# Designing a minibinder for a YdhG-like protein

The target is a YdhG-like domain-containing protein from unclassified Candidatus Saccharibacteria.

Target sequence: MSAIDDYFQTITPDQAAELERIRALVKAAAPDVEELIEYGIPAFKYKGKYMIGFAIYKKHISLFPSSEPIEVFEDDLTNFTVSKGTIQFSLQNKIPTSLLKKIISHRIKSIDAITKGAK

Starting minibinder: EEEEKKRGYKVLYFPILDDKDQGGDEILTVIFDKKNRVFKAKLVDLGEMKVLRLIRRVKYTVSKDGNTIIIRDKGLIIRVNKKKRTARILERNQ

The predicted pose of the binder on its target:
Amino acid sequence: MSAIDDYFQTITPDQAAELERIRALVKAAAPDVEELIEYGIPAFKYKGKYMIGFAIYKKHISLFPSSEPIEVFEDDLTNFTVSKGTIQFSLQNKIPTSLLKKIISHRIKSIDAITKGAK
Amino acid sequence: EEEEKKRGYKVLYFPILDDKDQGGDEILTVIFDKKNRVFKAKLVDLGEMKVLRLIRRVKYTVSKDGNTIIIRDKGLIIRVNKKKRTARILERNQ
């Protein structure tokens, strides 16, 4: 049984559906993204670099998109609890699809800039 | 972690709970050897995806029922609950 299957068994069907929503948005933006468990949470790597991850807790869900998108999209995040590198949300106060797409796109662009600049 | 798993070591993850018993930005990774002794621990910041403290040659105690582990490292004291798969930082000095 994979580590993803173990994580799935610890969450509710509604939480799993939210995981699948976020996963679908990530894969739509980067079809070749690597899915893995990193430090015990589901994570995605783009071109070998950490892109985004999340953890499902008892009373909230945390998205870990790194600090830069949180700074860039600060004005769009006023309805959420944020810290350095973390956006806290819930099934009752989801991050809108349009904002998730902006965050994912920003991560992809940031990783692409580092990869091309290393050339 | 993958190297330890290949050796038959067990890797468990323990979210660090706050005063309201909620998970936050930190998680403790604990690696147990084949005899269930604590081999290594890592305190990780999930917001930055980086290791804050790598604890080797772990100083620890285990309760009589095996459920509570107290890990000590350089002014850091962490209490682990194995059944709940959670932990708390009791002391953190710089």

All structures and outcomes below are computed predictions, with no experimental testing behind them.

## The binder's loops and fourth strand

Trial 1 applied I27V+G47D+V51I to the starting design. The binder's Ile27 grazed the target's Tyr39, Val51 packed against it, and Gly47 lay loosely by the target's Lys84–Thr86 loop. The combination was expected to hurt badly, so the starting design stayed. Asp47 hydrogen-bonded to the target's Ser83, Gly85 and Thr86, but the binder's Asp25 lost its bond to Ser83, and Ile51 only skimmed Tyr39. The two aspartates may have competed for one site.

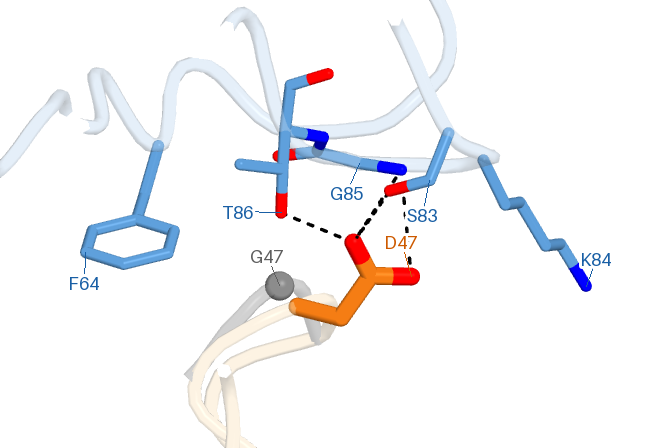
G47D beside the target's Phe64 and Ser83–Thr86, with the old side chain gray, the new one orange and target residues blue. Dashes in these pictures mark polar contacts in a single prediction; the text follows the consensus of the predictions, so the two can differ.

Trial 2 made G23A+G47T+G66K. The binder's Gly23 had a backbone hydrogen bond to the target's His60, Gly47 made only glancing contacts, and Gly66 had no steady partner. This set was expected to help and became the best design so far. Ala23 kept that bond, added one to the target's Gln88 and packed on its Tyr57. Thr47 settled against the target's Ser67, Lys84 and Gly85, while Lys66 stayed off the interface. Small side chains probably filled gaps left by glycine, though no single mutation can take the credit.

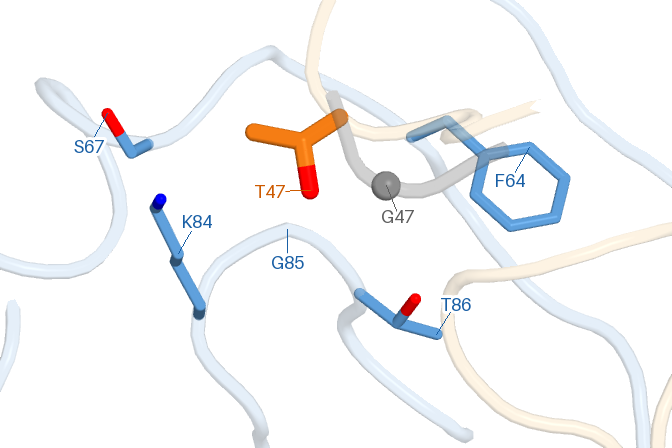
G47T with the target's Phe64, Ser67 and Lys84–Thr86.

Trial 3 added Q22T+V51D. The binder's Gln22 had hydrogen-bonded to the target's His60, and Val51 had rested on its Tyr39. The pair was expected to help, and it was carried forward as the best design so far. Thr22 packed on His60, and Asp51 hydrogen-bonded to Tyr39, as a carboxylate can with a tyrosine hydroxyl. The binder's Lys20 and Asp21 also engaged the target's Lys59, and the backbone of Gly24 bonded to the target's Thr86, suggesting a better-seated loop.

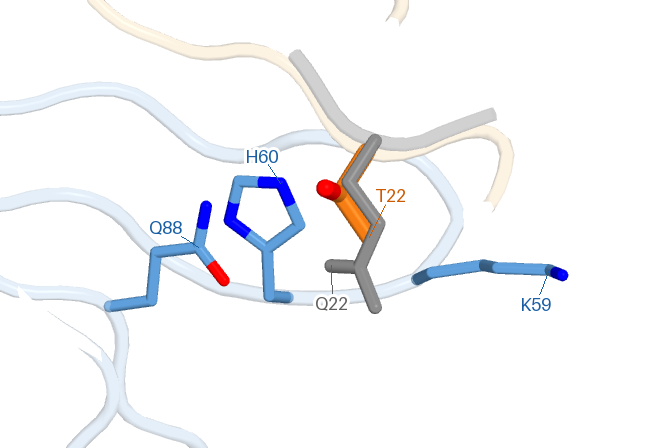
Q22T with the target's Lys59, His60 and Gln88.

In trial 4, D25P+K42R replaced the binder's Asp25, which hydrogen-bonded along the target's Ser83–Thr86 loop, and Lys42, which brushed the target's Tyr39. The change was expected to hurt severely and was dropped. Arg42 behaved much like lysine, but Pro25 made only faint contacts, and the binder let go of the target's Lys59. Proline's side chain cannot accept hydrogen bonds, making the lost aspartate the likelier cause.

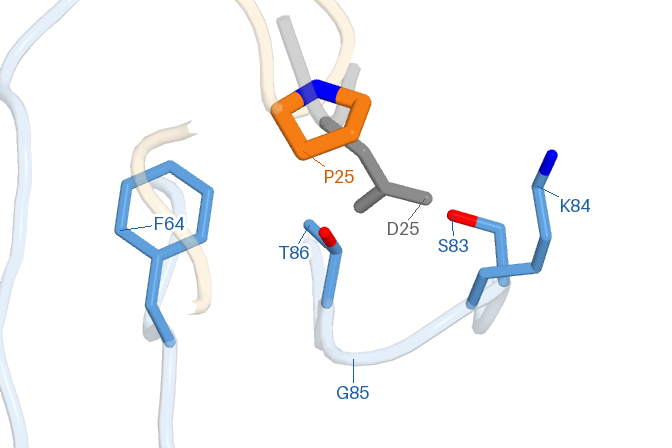
D25P with the target's Phe64 and Ser83–Thr86.

## The outer surface and the contacts with the target's Tyr39 and Tyr57

Trial 5, K5R+R56E, changed a helix residue and a loop residue of the binder, neither in steady contact with the target. It was expected to make little difference and was not kept. Both replacements stayed clear too, which probably explains why even a charge reversal was tolerated.

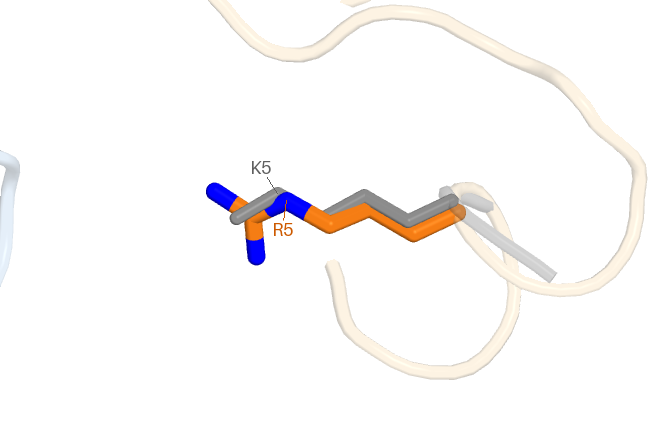
K5R, with no target residue close enough to draw.

Trial 6 combined Y13D+A23L+K42L. The binder's Tyr13 had packed on the target's Tyr39 and Gly40, Ala23 had touched Tyr57, His60 and Gln88, and Lys42 had grazed Tyr39. These mutations were expected to hurt considerably and were discarded. Asp13 hardly reached the target, and Leu42 lost touch. Leu23 still packed on Tyr57 but gave up the backbone hydrogen bonds. Losing an aromatic ring and crowding the loop could both have contributed.

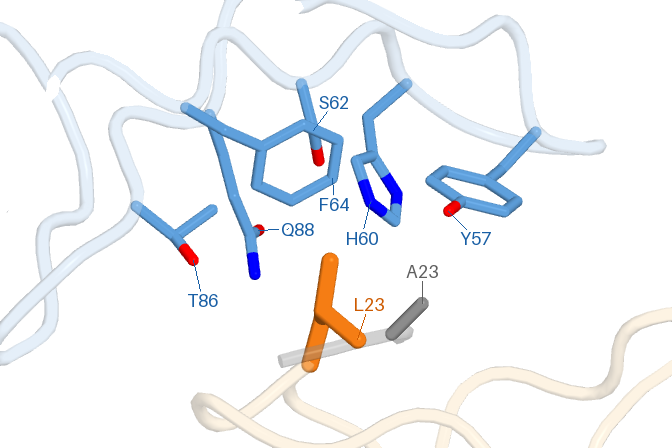
A23L among the target's Tyr57, His60, Ser62, Phe64, Thr86 and Gln88.

Trial 7 paired K5R+N81D, at binder positions with no lasting target contact. It was expected to neither help nor hurt, and the best design so far stood. Arg5 and Asp81 found no partner, so they probably had little influence on the interface.

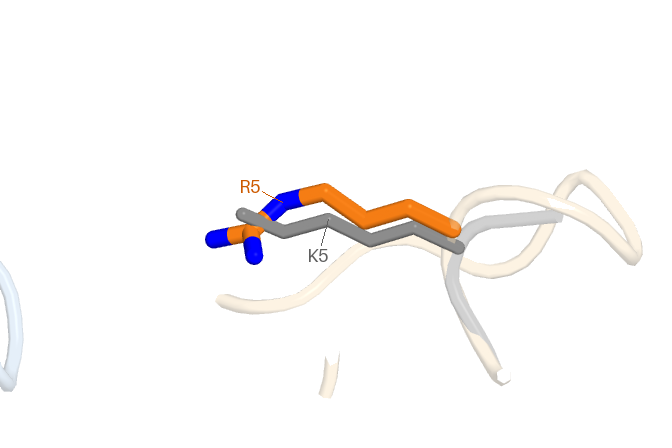
K5R, shown without target residues because none lies nearby.

## Around the binder's 46–48 loop

Trial 8 introduced T47L+E48I+K50Y. The binder's Thr47 had packed on the target's Ser67, Lys84 and Gly85, Glu48 had hydrogen-bonded to Ser66, and Lys50 had skimmed Tyr39. The trio was expected to hurt a great deal and was rejected. Leu47 packed on Ser66, Ser67 and Lys84 and bonded to Ser66 through its backbone, but Ile48 lost contact and the new tyrosine added little. The binder's Asp25 also lost bonds to the target's backbone, so the bulkier leucine may have disturbed the neighboring loop.

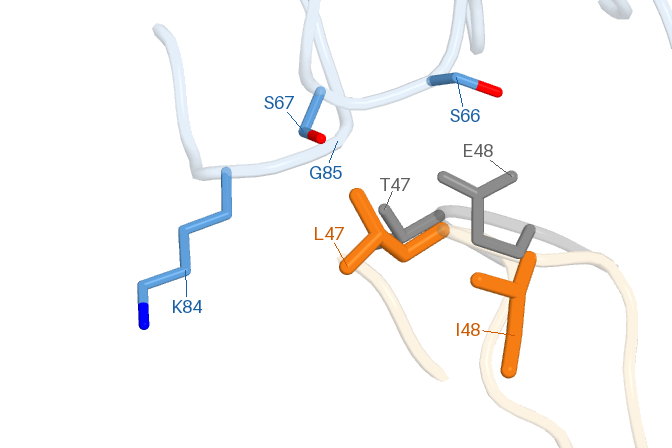
T47L and E48I with the target's Ser66, Ser67, Lys84 and Gly85.

For trial 9, K82L+N93K altered two binder loop residues that lacked steady target contacts. The expected effect was negligible, and neither mutation was retained. The new side chains likewise sat outside the interface, consistent with that result.

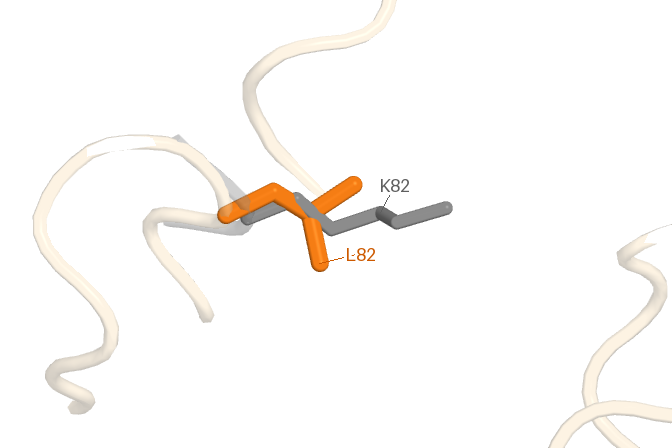
K82L, with no target residue within drawing range.

Trial 10 tried T47S+D51Q, changing the binder's threonine against the target's Ser67, Lys84 and Gly85, and its aspartate bonded to Tyr39. Both were left behind, as the pair was expected to hurt heavily. Ser47 no longer packed on Ser67, Gln51 had no stable contact, and the binder's Glu48 lost its bond to the target's Ser66. Threonine's methyl group and aspartate's short, charged side chain may each matter.

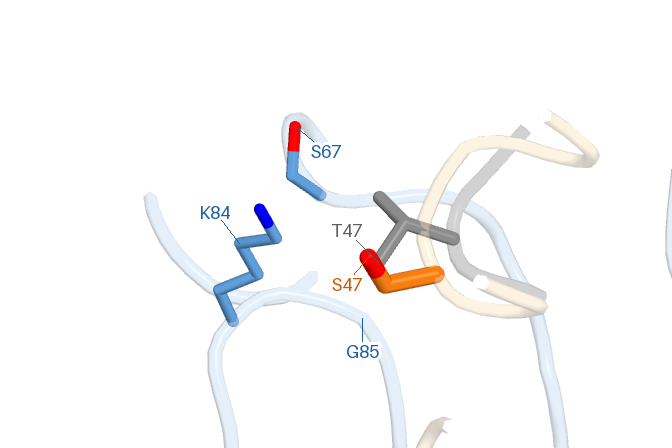
T47S with the target's Ser67, Lys84 and Gly85.

Trial 11 was P15G+T47Q. The binder's Pro15 had packed on the target's Tyr57, and Thr47 on Ser67, Lys84 and Gly85. This was expected to hurt greatly and was set aside. The complex could not be modelled with confidence, so there were no reliable contacts to explain the result.

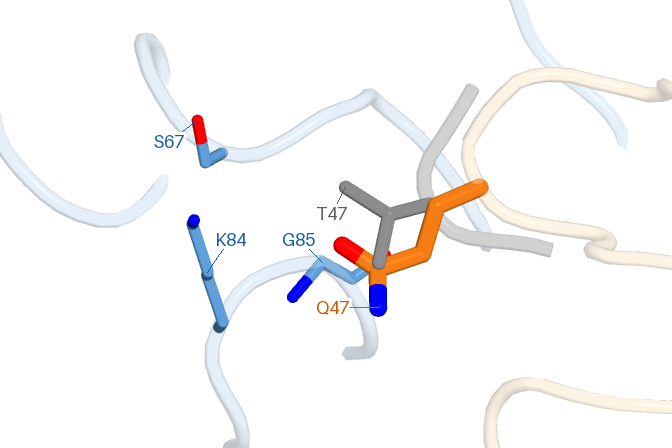
T47Q with the target's Ser67, Lys84 and Gly85.

## The target's aromatic face

Trial 12 brought in P15W+M49W+K50W. The binder's Pro15 had rested on the target's Tyr57, Met49 on Tyr39, Ile41 and Tyr50, and Lys50 lightly on Tyr39. The tryptophans were expected to hurt substantially and were not adopted. Trp15 and Trp49 packed broadly, both reaching the target's Ile41 and Phe64, and Trp49 hydrogen-bonded to its Glu38. Trp50 remained peripheral. However, the binder lost its contacts with the target's Lys59 and the bond from Ala23 to the target's His60. The large rings may have pushed that loop out of place.

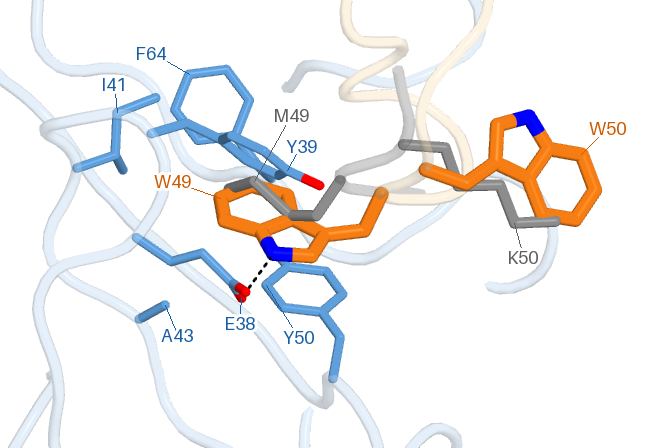
M49W and K50W with the target's Glu38, Tyr39, Ile41, Ala43, Tyr50 and Phe64.

In trial 13, T22A+D51V replaced the binder's Thr22, packed on the target's His60, and Asp51, bonded to its Tyr39. A large drop was predicted, so the best design so far stayed. Ala22 scarcely touched His60, Val51 packed on Tyr39 without the hydrogen bond, and the contacts with the target's Lys59 vanished. This largely undid the gains of trial 3, again without separating the two positions.

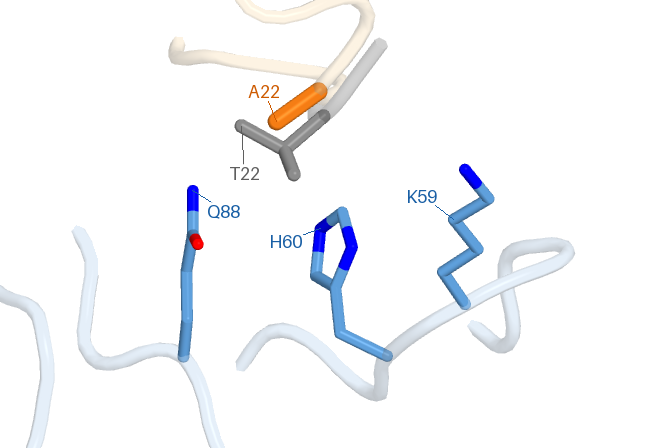
T22A with the target's Lys59, His60 and Gln88.

## Around the binder's 20–25 loop

Trial 14 made A23S+I27A+K50Q. The binder's Ala23 had sat against the target's Tyr57, His60 and Gln88, while Ile27 brushed Tyr39 and Ile41, and Lys50 brushed Tyr39. The set was expected to hurt markedly and was dropped. Ser23 hydrogen-bonded to the target's His60 and Ser62, Ala27 lost contact, and Gln50 stayed marginal. Elsewhere, the binder's Tyr13 stopped packing on the target's Gly40, and Val44 on its Tyr39. Trimming Ile27 may have loosened that patch, though the mixed gains and losses leave the cause unclear.

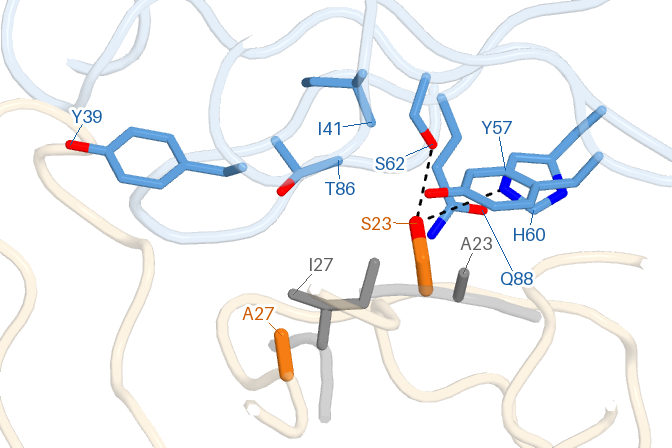
A23S and I27A with target residues including Tyr39, Ile41, Tyr57, His60 and Ser62.

Trial 15 used K20M+T47G. The backbone of the binder's Lys20 had bonded to the target's Lys59, and Thr47 had packed on Ser67, Lys84 and Gly85. Expected to hurt sharply, the pair was rejected. Met20 made no steady contact, Gly47 only grazed the surface, and the binder's Asp25 lost bonds to the target's backbone. Similar losses with leucine and serine suggest that threonine at 47 helps to position Asp25.

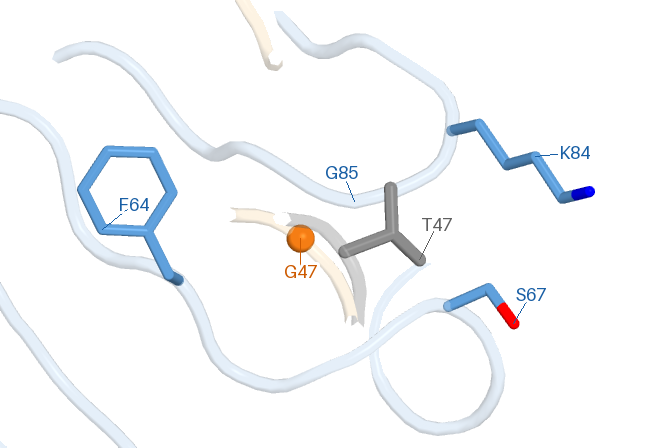
T47G with the target's Phe64, Ser67, Lys84 and Gly85.

Trial 16 combined D21E+A23G+K50L. The binder's Asp21 had packed on the target's Lys59, Ala23 had contacted Tyr57, His60 and Gln88, and Lys50 had skimmed Tyr39. The result was expected to hurt badly and was not kept. Glu21 lost contact, Gly23 retained only the bond to Gln88, and Leu50 still just skimmed Tyr39. The binder's Lys20 and Thr22 also disengaged, perhaps because glycine made the loop more flexible.

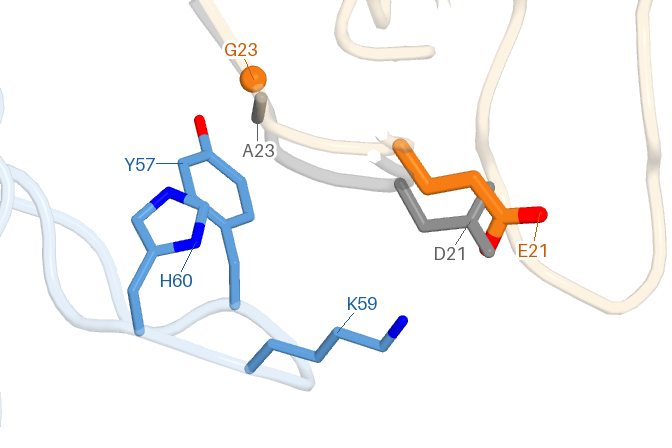
A23G and D21E with the target's Tyr57, Lys59 and His60.

## What this target wants from a binder

The best design overall came from trial 3. It carried Q22T+A23-creating G23A+G47T+V51D+G66K and was predicted to improve on the start, with a confidently modelled interface.

Final sequence: EEEEKKRGYKVLYFPILDDKDTAGDEILTVIFDKKNRVFKAKLVDLTEMKDLRLIRRVKYTVSKDKNTIIIRDKGLIIRVNKKKRTARILERNQ

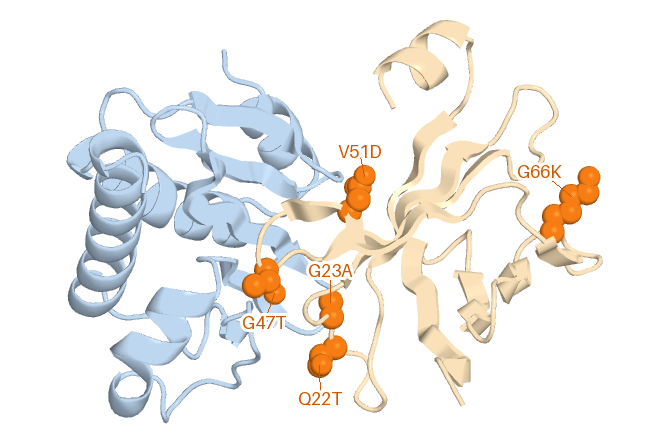
The final complex, with the target pale blue, the binder pale orange and side chains that differ from the start as orange spheres.

The predictions favor a close-fitting binder loop at 20–25: Lys20 and Asp21 by the target's Lys59, Thr22 on its His60, a small Ala23 against its Tyr57, and Asp25 accepting hydrogen bonds from its Ser83–Thr86 loop. On the binder's other contact loop, they favor a compact, branched threonine at 47 and a polar Glu48 reaching the target's Ser66.

The binder's Tyr13, Pro15, Val44, Leu46 and Met49 supply hydrophobic packing on the target's Tyr39, Ile41, Tyr50, Tyr57 and Phe64, with Asp51 adding a hydrogen bond to Tyr39.

The predictions argue against tryptophans crowded into that patch, larger or smaller residues at binder positions 23 and 47, and removing Asp25. Extra local contacts did not pay when the 20–25 loop lost its hold, and mutating only remote positions changed little. Since every trial combined mutations, these preferences remain inferences about individual residues.